Q: The target is a single-stranded DNA-binding protein from Peptoniphilus.

Target sequence: MNKVFLNGNLCKEPELHYTTTGKAICQVSIAVRATEDRSDFILLKAWTKTAELLCQYCNKGDKITVEGRLTSEKYQKDGKDAYISYVTIDKLAFGFKPKGGNNEN

Starting nanobody, numbered sequentially along the chain: QVQLQESGGGLEQAGDSLRLSCAASGLPLSTANMGWFRQAPGKEREFVAYILGVNGKTYYTNSVKGRFTISRDNAKNTVYLQMNSLKPEDTAVYYCARVYVDIDSDSDDYQMYWGQGTQVTVSS

The predicted pose of the binder on its target:
Amino acid sequence: MNKVFLNGNLCKEPELHYTTTGKAICQVSIAVRATEDRSDFILLKAWTKTAELLCQYCNKGDKITVEGRLTSEKYQKDGKDAYISYVTIDKLAFGFKPKGGNNEN
Amino acid sequence: QVQLQESGGGLEQAGDSLRLSCAASGLPLSTANMGWFRQAPGKEREFVAYILGVNGKTYYTNSVKGRFTISRDNAKNTVYLQMNSLKPEDTAVYYCARVYVDIDSDSDDYQMYWGQGTQVTVSS
Repeated sequence: MNKVFLNGNLCKEPELHYTTTGKAICQVSIAVRATEDRSDFILLKAWTKTAELLCQYCNKGDKITVEGRLTSEKYQKDGKDAYISYVTIDKLAFGFKPKGGNNEN
Repeated sequence: QVQLQESGGGLEQAGDSLRLSCAASGLPLSTANMGWFRQAPGKEREFVAYILGVNGKTYYTNSVKGRFTISRDNAKNTVYLQMNSLKPEDTAVYYCARVYVDIDSDSDDYQMYWGQGTQVTVSS
């Protein structure tokens, strides 16, 4: 089982990008309170549906809840295997009402 | 099903402007995420511009920032790409694309729908 649950604040405005194959991607870090003195900054990666939802509903500083999995990605560095870890988002939940709630019609 | 019809392509000179339209049928545009991709001869399709349905945020590839503007007219069910200061490098077939995402769905079902494309040619 590989499950991660995070609640924290987005460190920057989510930006939507596309791969050369046309898949939506968004990378952004979340600040999660670790102790009274420290926050952990955890890299999130969102693909396709979750990338678009993240960019639709979230802004810098928004508090969100993430359900996902810890992902280790292999790449070549100086001819040797190297790894980067991040959380791949499976589901989003929002801790605040969307901004549009104040512009009542 | 969802149909997308691009129009407005043509032959232009460098420095000219052109406006592409993408009319949608089958579903309203107001909640869909829509955009433009292009494919130059011998190259892979690339992202150009995108507009989100819920919040209207826009995104552009770096080479078109400041020159191209994406917009949406929900009453006409149409998305536009205003292309100013055209360059020969903008020569491509331009495709309208649409994605609908449902925040409440458990489905992984992510489908990008494509139009047929409209040719834009920019001569120097």

All structures and changes in binding here come from computation, not measurement. What happens with the nanobody replacements V54L in CDR2 and V101Y in CDR3?

A: Predicted affinity rises, and both are kept. Like the valines before them, Leu54 rests against the target's Gln56 and Tyr57, and Tyr101 against its Lys49, Glu52 and Leu53, though the ring also reaches target Asn103. Larger side chains may cover this helix better, but the pose shifts and some other contacts disappear, so neither replacement can be credited alone.

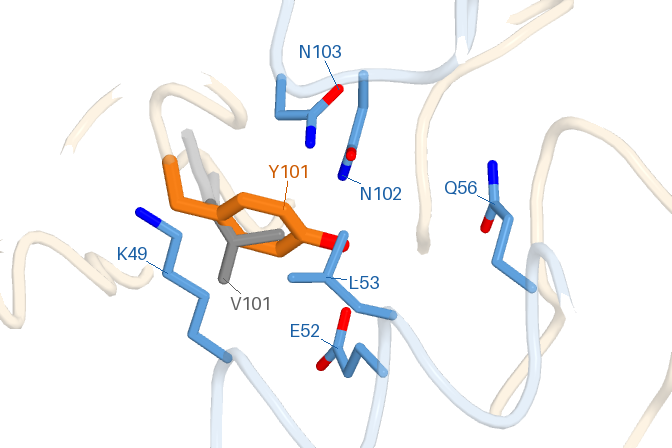
V101Y near target Lys49, Glu52, Leu53 and Asn103, with the old side chain gray, the new one orange and target residues blue. Throughout, dashed lines are the polar contacts of just the one model drawn; some don't hold up in repeat predictions, and the text doesn't count them.

Q: What about Y100N with Y101R, both in CDR3?

A: This variant underperforms badly in silico. Tyr100 lay against the target's Asn105 and Tyr101 along its helix, but no reliable pose emerges for their successors. Losing two rings and putting a positive charge near target Lys49 could both contribute.

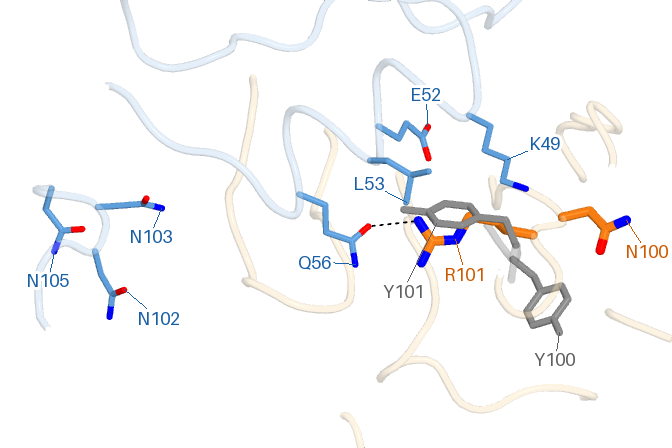
Y100N and Y101R with target Lys49, Glu52, Leu53 and Asn105.

Q: And N33D in CDR1?

A: The modelled interaction gets weaker. Asn33 hydrogen-bonds to the target's Glu52 and Gln56. Aspartate keeps the Gln56 bond but brings a negative charge close to Glu52, and that repulsion probably outweighs the contacts gained elsewhere.

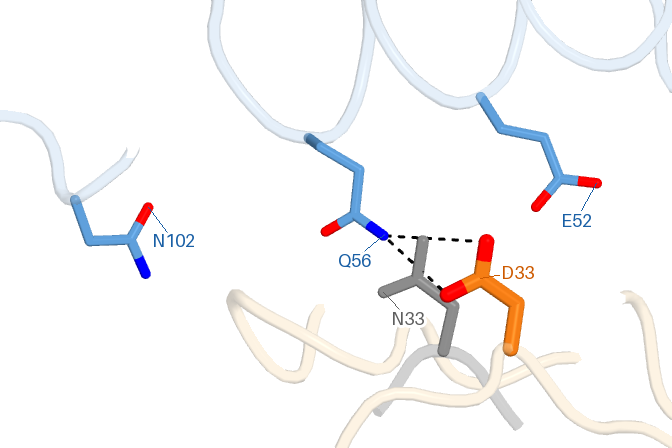
N33D beside target Glu52 and Gln56.

Q: How does K57T in CDR2 fare?

A: Predicted affinity decreases. Lys57 forms a salt bridge with the target's Glu13, whereas the short, uncharged threonine makes no lasting contact. The nanobody's Asn33 also loses its bond to target Gln56. Reach and positive charge both seem useful here.

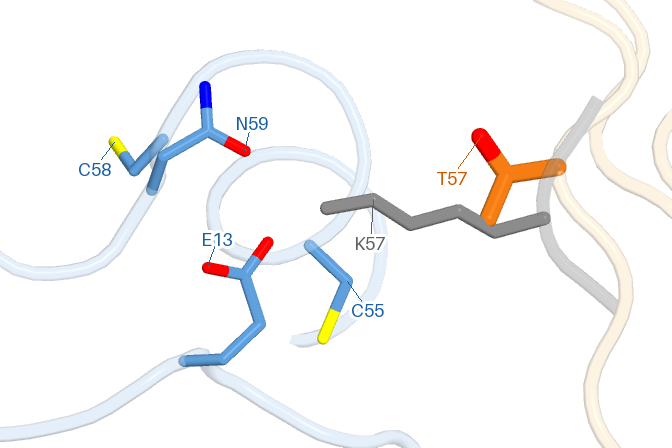
K57T with target Glu13, Cys55, Cys58 and Asn59.

Q: Suppose A32H in CDR1, Y50I and L54Q in CDR2, and I103N in CDR3 come together?

A: Predicted affinity falls sharply, and the nanobody cannot be placed with confidence. Ala32 had no stable contact, but Tyr50 lay against the target's Leu16 and Tyr18 and hydrogen-bonded to its Glu52, which isoleucine's side chain cannot do. Leu54 and Ile103, both turned polar, touched the target's helix. The cause cannot be narrowed to one replacement.

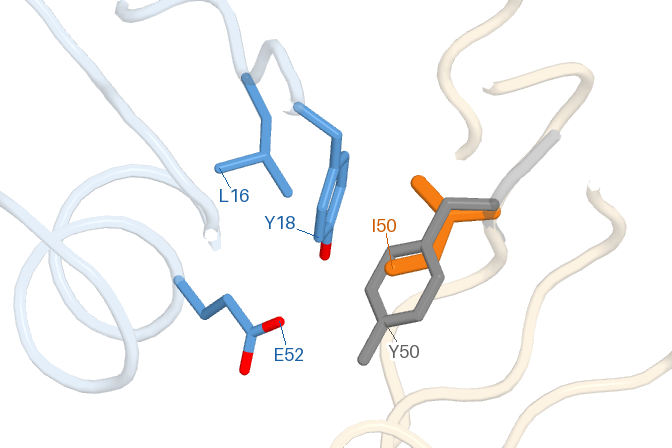
Y50I with target Leu16, Tyr18 and Glu52.

Q: What comes of P28T and L29V in CDR1, N55S in CDR2 and Y100K in CDR3?

A: The variant outperforms the best design so far in silico, and all four carry forward. Asn55 bonded to the backbone of the target's Cys55 and Gln56, while Ser55 bonds to Gln56 through both its backbone and side chain. Positions 28 and 29 have no steady contact before or after, and Lys100 gives up tyrosine's contact with target Asn105. The nanobody's Lys57 and Arg98 gain hydrogen bonds to the target's Cys58 and Asn103, respectively. Which replacement helps remains unresolved.

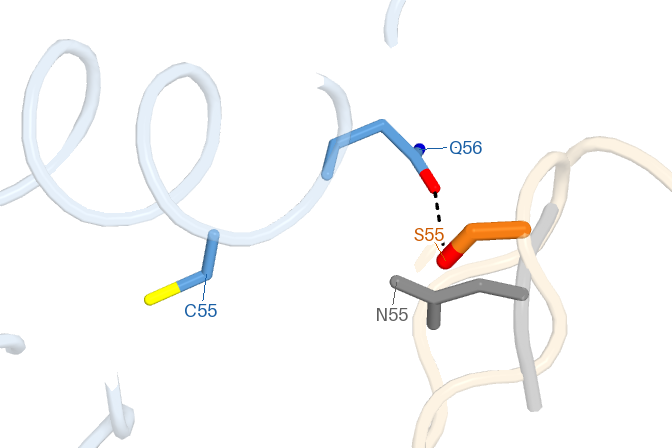
N55S beside target Cys55 and Gln56.

Q: What does K100N in CDR3 do alone?

A: It lowers predicted affinity. Neither lysine nor asparagine here touches the target consistently. The nanobody's Arg98 loses its bond to target Asn103, but other contacts appear, so the contacts offer no clear explanation.

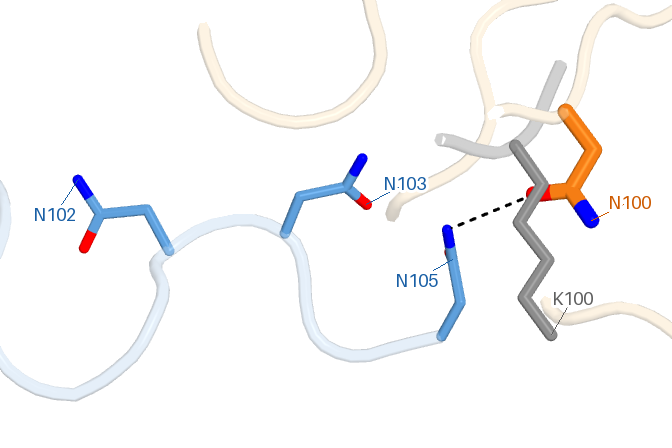
K100N near target Asn102, Asn103 and Asn105.

Q: How about A32N in CDR1 with K100Q, Y101K and D109Y in CDR3?

A: The modelled interaction gets much weaker, with no dependable pose. Ala32 only grazed the target and Lys100 had no steady partner, but Tyr101 covered the helix and Asp109 formed a salt bridge with target Lys49. Removing that acid while adding a lysine nearby may make the loop a poor electrostatic match.

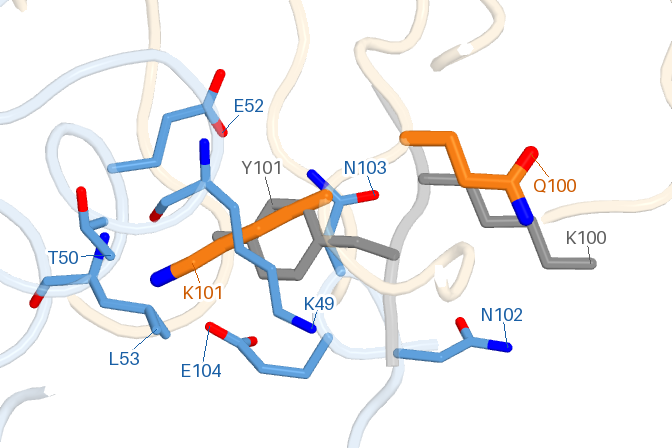
Y101K and K100Q overlaid on the earlier design's pose, with target Lys49, Glu52, Leu53 and Asn103.

Q: And N33R in CDR1, G53S in CDR2, and R98Q and Y101T in CDR3?

A: Predicted affinity decreases greatly, and the new contacts cannot be read from so uncertain a pose. Asn33 bonded to the target's Glu52, Gln56 and Asn103, Arg98 bonded to its Asn103 and Asn105, and Gly53 brushed its Gln56. Arginine may be too bulky at 33, or threonine too small to replace Tyr101 on the helix, but neither is tested alone.

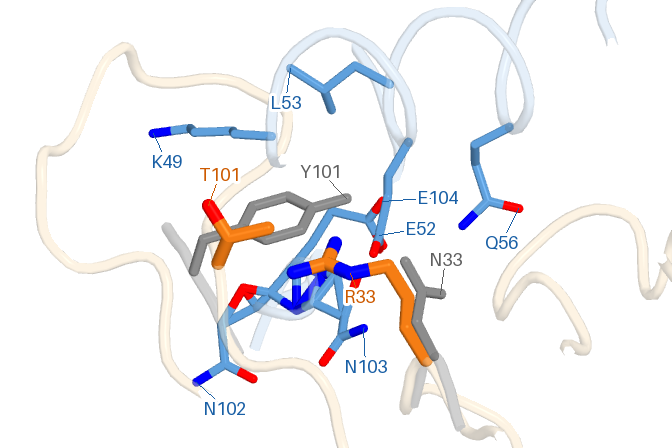
Y101T and N33R overlaid on the earlier design's pose, with target Lys49, Glu52, Leu53 and Gln56.

Q: What follows from L54P in CDR2 plus V99T, K100Y and Y101I in CDR3?

A: Predicted affinity is essentially unchanged, and the variant is not kept. Pro54 settles against the target's Gln56, which leucine only skimmed. Thr99 adds a hydrogen bond to valine's contact with target Glu52, and Tyr100 reaches target Asn105. Ile101 holds the target's Lys49 and Leu53 but loses Glu52. Gains and losses may cancel, though in this combination a nonpolar side chain without a ring is tolerated at 101.

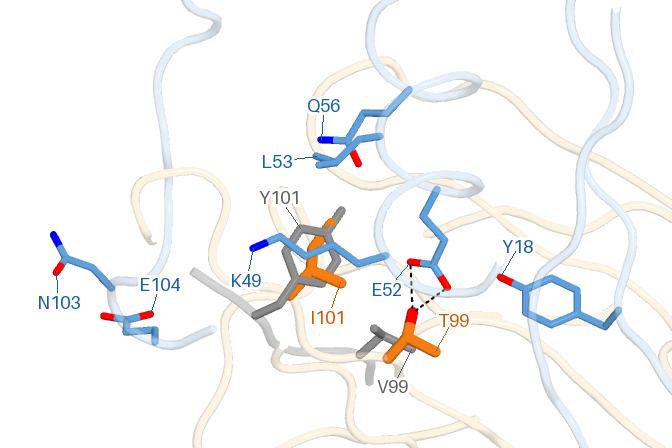
Y101I and V99T with target Lys49, Glu52 and Leu53.

Q: What about V99S in CDR3?

A: Predicted affinity increases greatly, and this becomes the best design so far. Valine merely rested against the target's Glu52, whereas serine hydrogen-bonds to it and uses its backbone to bond to target Asn105. The nanobody's Asn33 gains bonds to Asn105 too. A hydroxyl probably suits the carboxylate better than a methyl group does, and serine's small size may let the target's tail come closer.

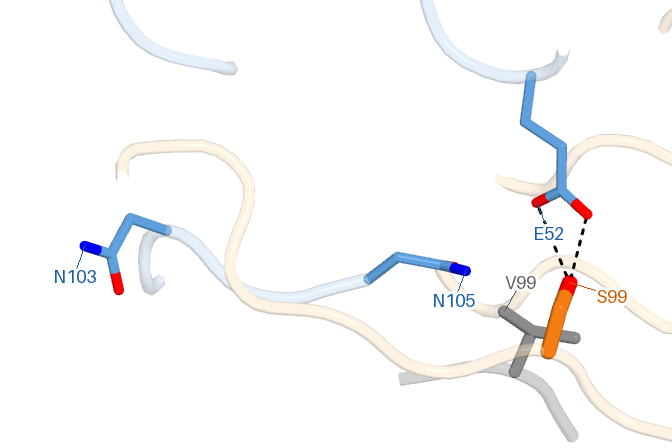
V99S with target Glu52, Asn103 and Asn105.

Q: How does Y59V in CDR2 compare?

A: It underperforms in silico. Tyr59 spans the target's Glu15 and Leu16, but valine reaches only Leu16, suggesting that the ring's broader coverage matters. The nanobody's Asn33 also loses a bond to target Asn105.

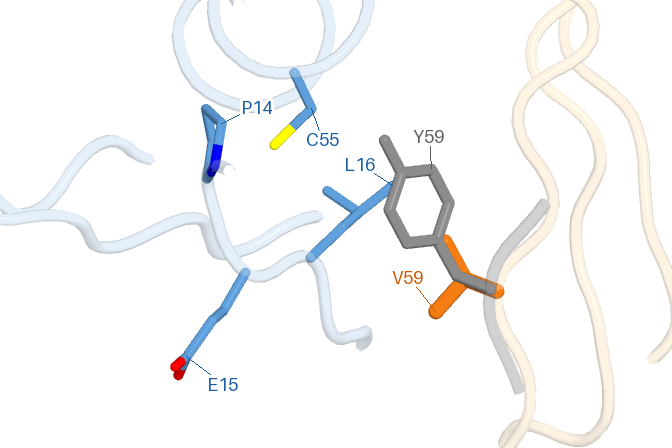
Y59V with target Pro14, Glu15 and Leu16.

Q: And Y59I in CDR2 with Y101K in CDR3?

A: Predicted affinity falls steeply, and no trustworthy pose remains. Tyr59's ring leaves the target's Glu15 and Leu16, and Tyr101's leaves its helix and Asn105, taking away a hydrogen bond to Glu52. Every variant with a positive residue at 101 fares this poorly, perhaps through repulsion from target Lys49, though each carries other replacements.

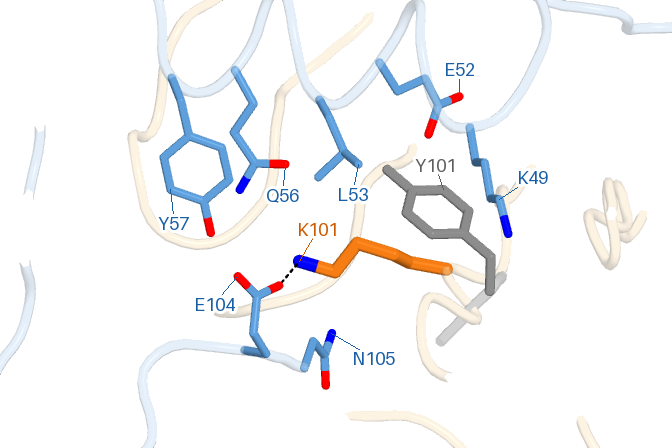
Y101K with target Lys49, Glu52, Leu53 and Asn105.

Q: What is the effect of Y110S in CDR3?

A: The modelled interaction weakens. Tyr110 lies against the target's Thr48, Lys49 and Glu52, and hydrogen-bonds to Glu52 and the backbone of Gly22. Serine retains none of this and the pose shifts, so a hydroxyl seems insufficient without the ring's bulk and reach.

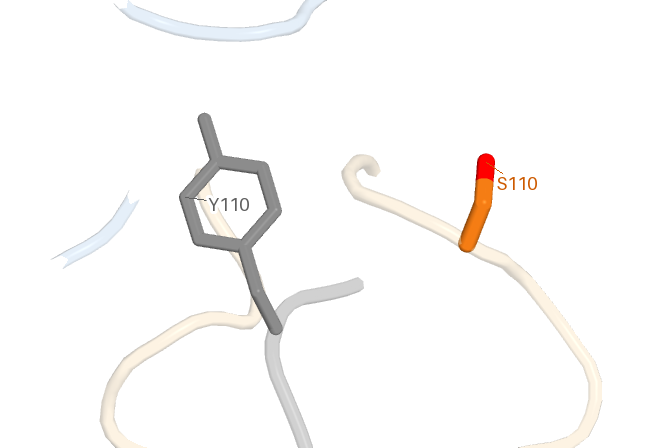
Y110S, with the old nanobody overlaid on the new pose and no target residue near enough to draw.

Q: What about I103S, also in CDR3?

A: Predicted affinity holds about level, and isoleucine stays. Ile103 contacts the target's Leu53, Asn103 and Glu104, with a backbone bond to Asn103, while serine just brushes Leu53. The nanobody's Asn33 and Arg98 lose bonds to target Asn105 as well. These particular contacts apparently add little.

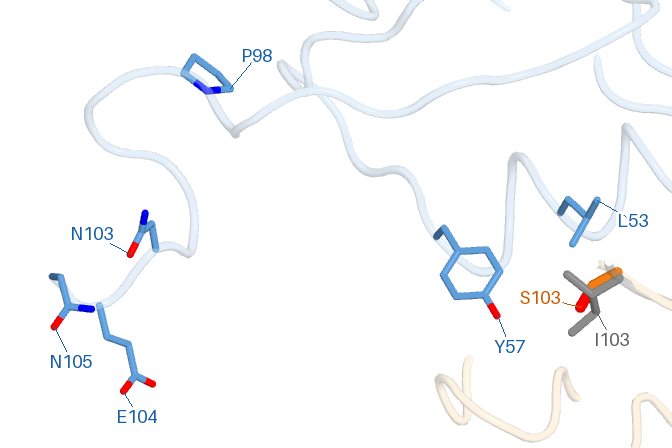
I103S with target Leu53, Asn103 and Glu104.

Q: And D106N with Y110G in the same loop?

A: The variant underperforms by a wide margin in silico. Asp106 forms a salt bridge with the target's Lys91, which neutral asparagine loses, and glycine leaves only faint contact with the target's Gly22 and Thr48 in place of Tyr110's packing and bonds. The drop exceeds that for Y110S, but either the missing charge or glycine's flexibility could account for the difference.

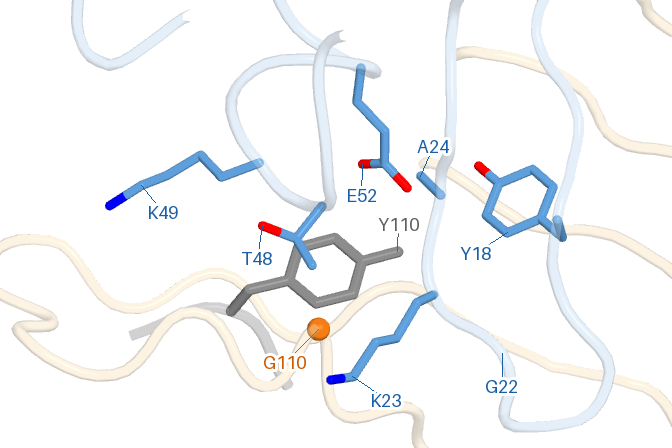
Y110G with target Gly22, Thr48, Lys49 and Glu52.

Q: Which design is best overall?

A: The one carrying P28T, L29V, V54L, N55S, V99S, Y100K and V101Y, which has a confidently modelled interface and far outperforms the start in silico.

Its sequence is: QVQLQESGGGLEQAGDSLRLSCAASGLTVSTANMGWFRQAPGKEREFVAYILGLSGKTYYTNSVKGRFTISRDNAKNTVYLQMNSLKPEDTAVYYCARSKYDIDSDSDDYQMYWGQGTQVTVSS

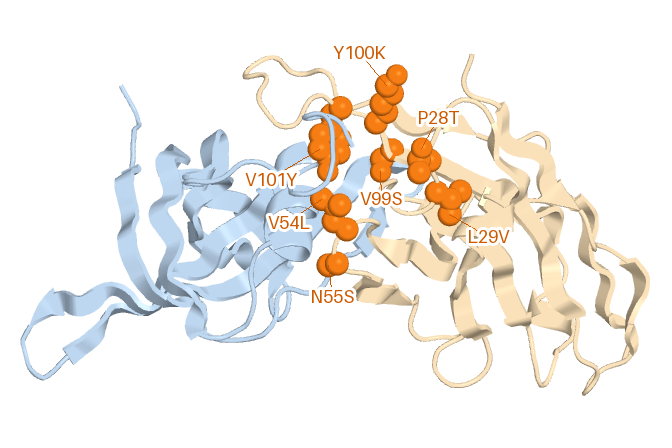
The final complex, with the target pale blue, the nanobody pale orange and side chains that differ from the start as orange spheres.

Q: What does this target want from a binder?

A: The predictions favor neutral hydrogen-bond donors around the target's Glu52, supplied by the nanobody's Asn33, Tyr110 and a small serine at 99. They favor broad side chains too: tyrosine at 110 beside the helix, tyrosine at 59 over the target's Glu15 and Leu16, and, less certainly, tyrosine or another bulky uncharged residue at 101.

Opposite charges pair around this core. The nanobody's Lys57 meets target Glu13, and its Asp106 and Asp109 meet target Lys91 and Lys49, though only Lys57 is tested alone. Framework residues Phe37 and Phe47, along with the nanobody's Tyr50, cover target Tyr18, also without a separate test. Lysine is preferred to asparagine at 100 for unclear reasons, while 103 tolerates serine.

The predictions argue against an acid at 33, a short neutral residue at 57, small side chains at 59 or 110, and probably a positive charge at 101.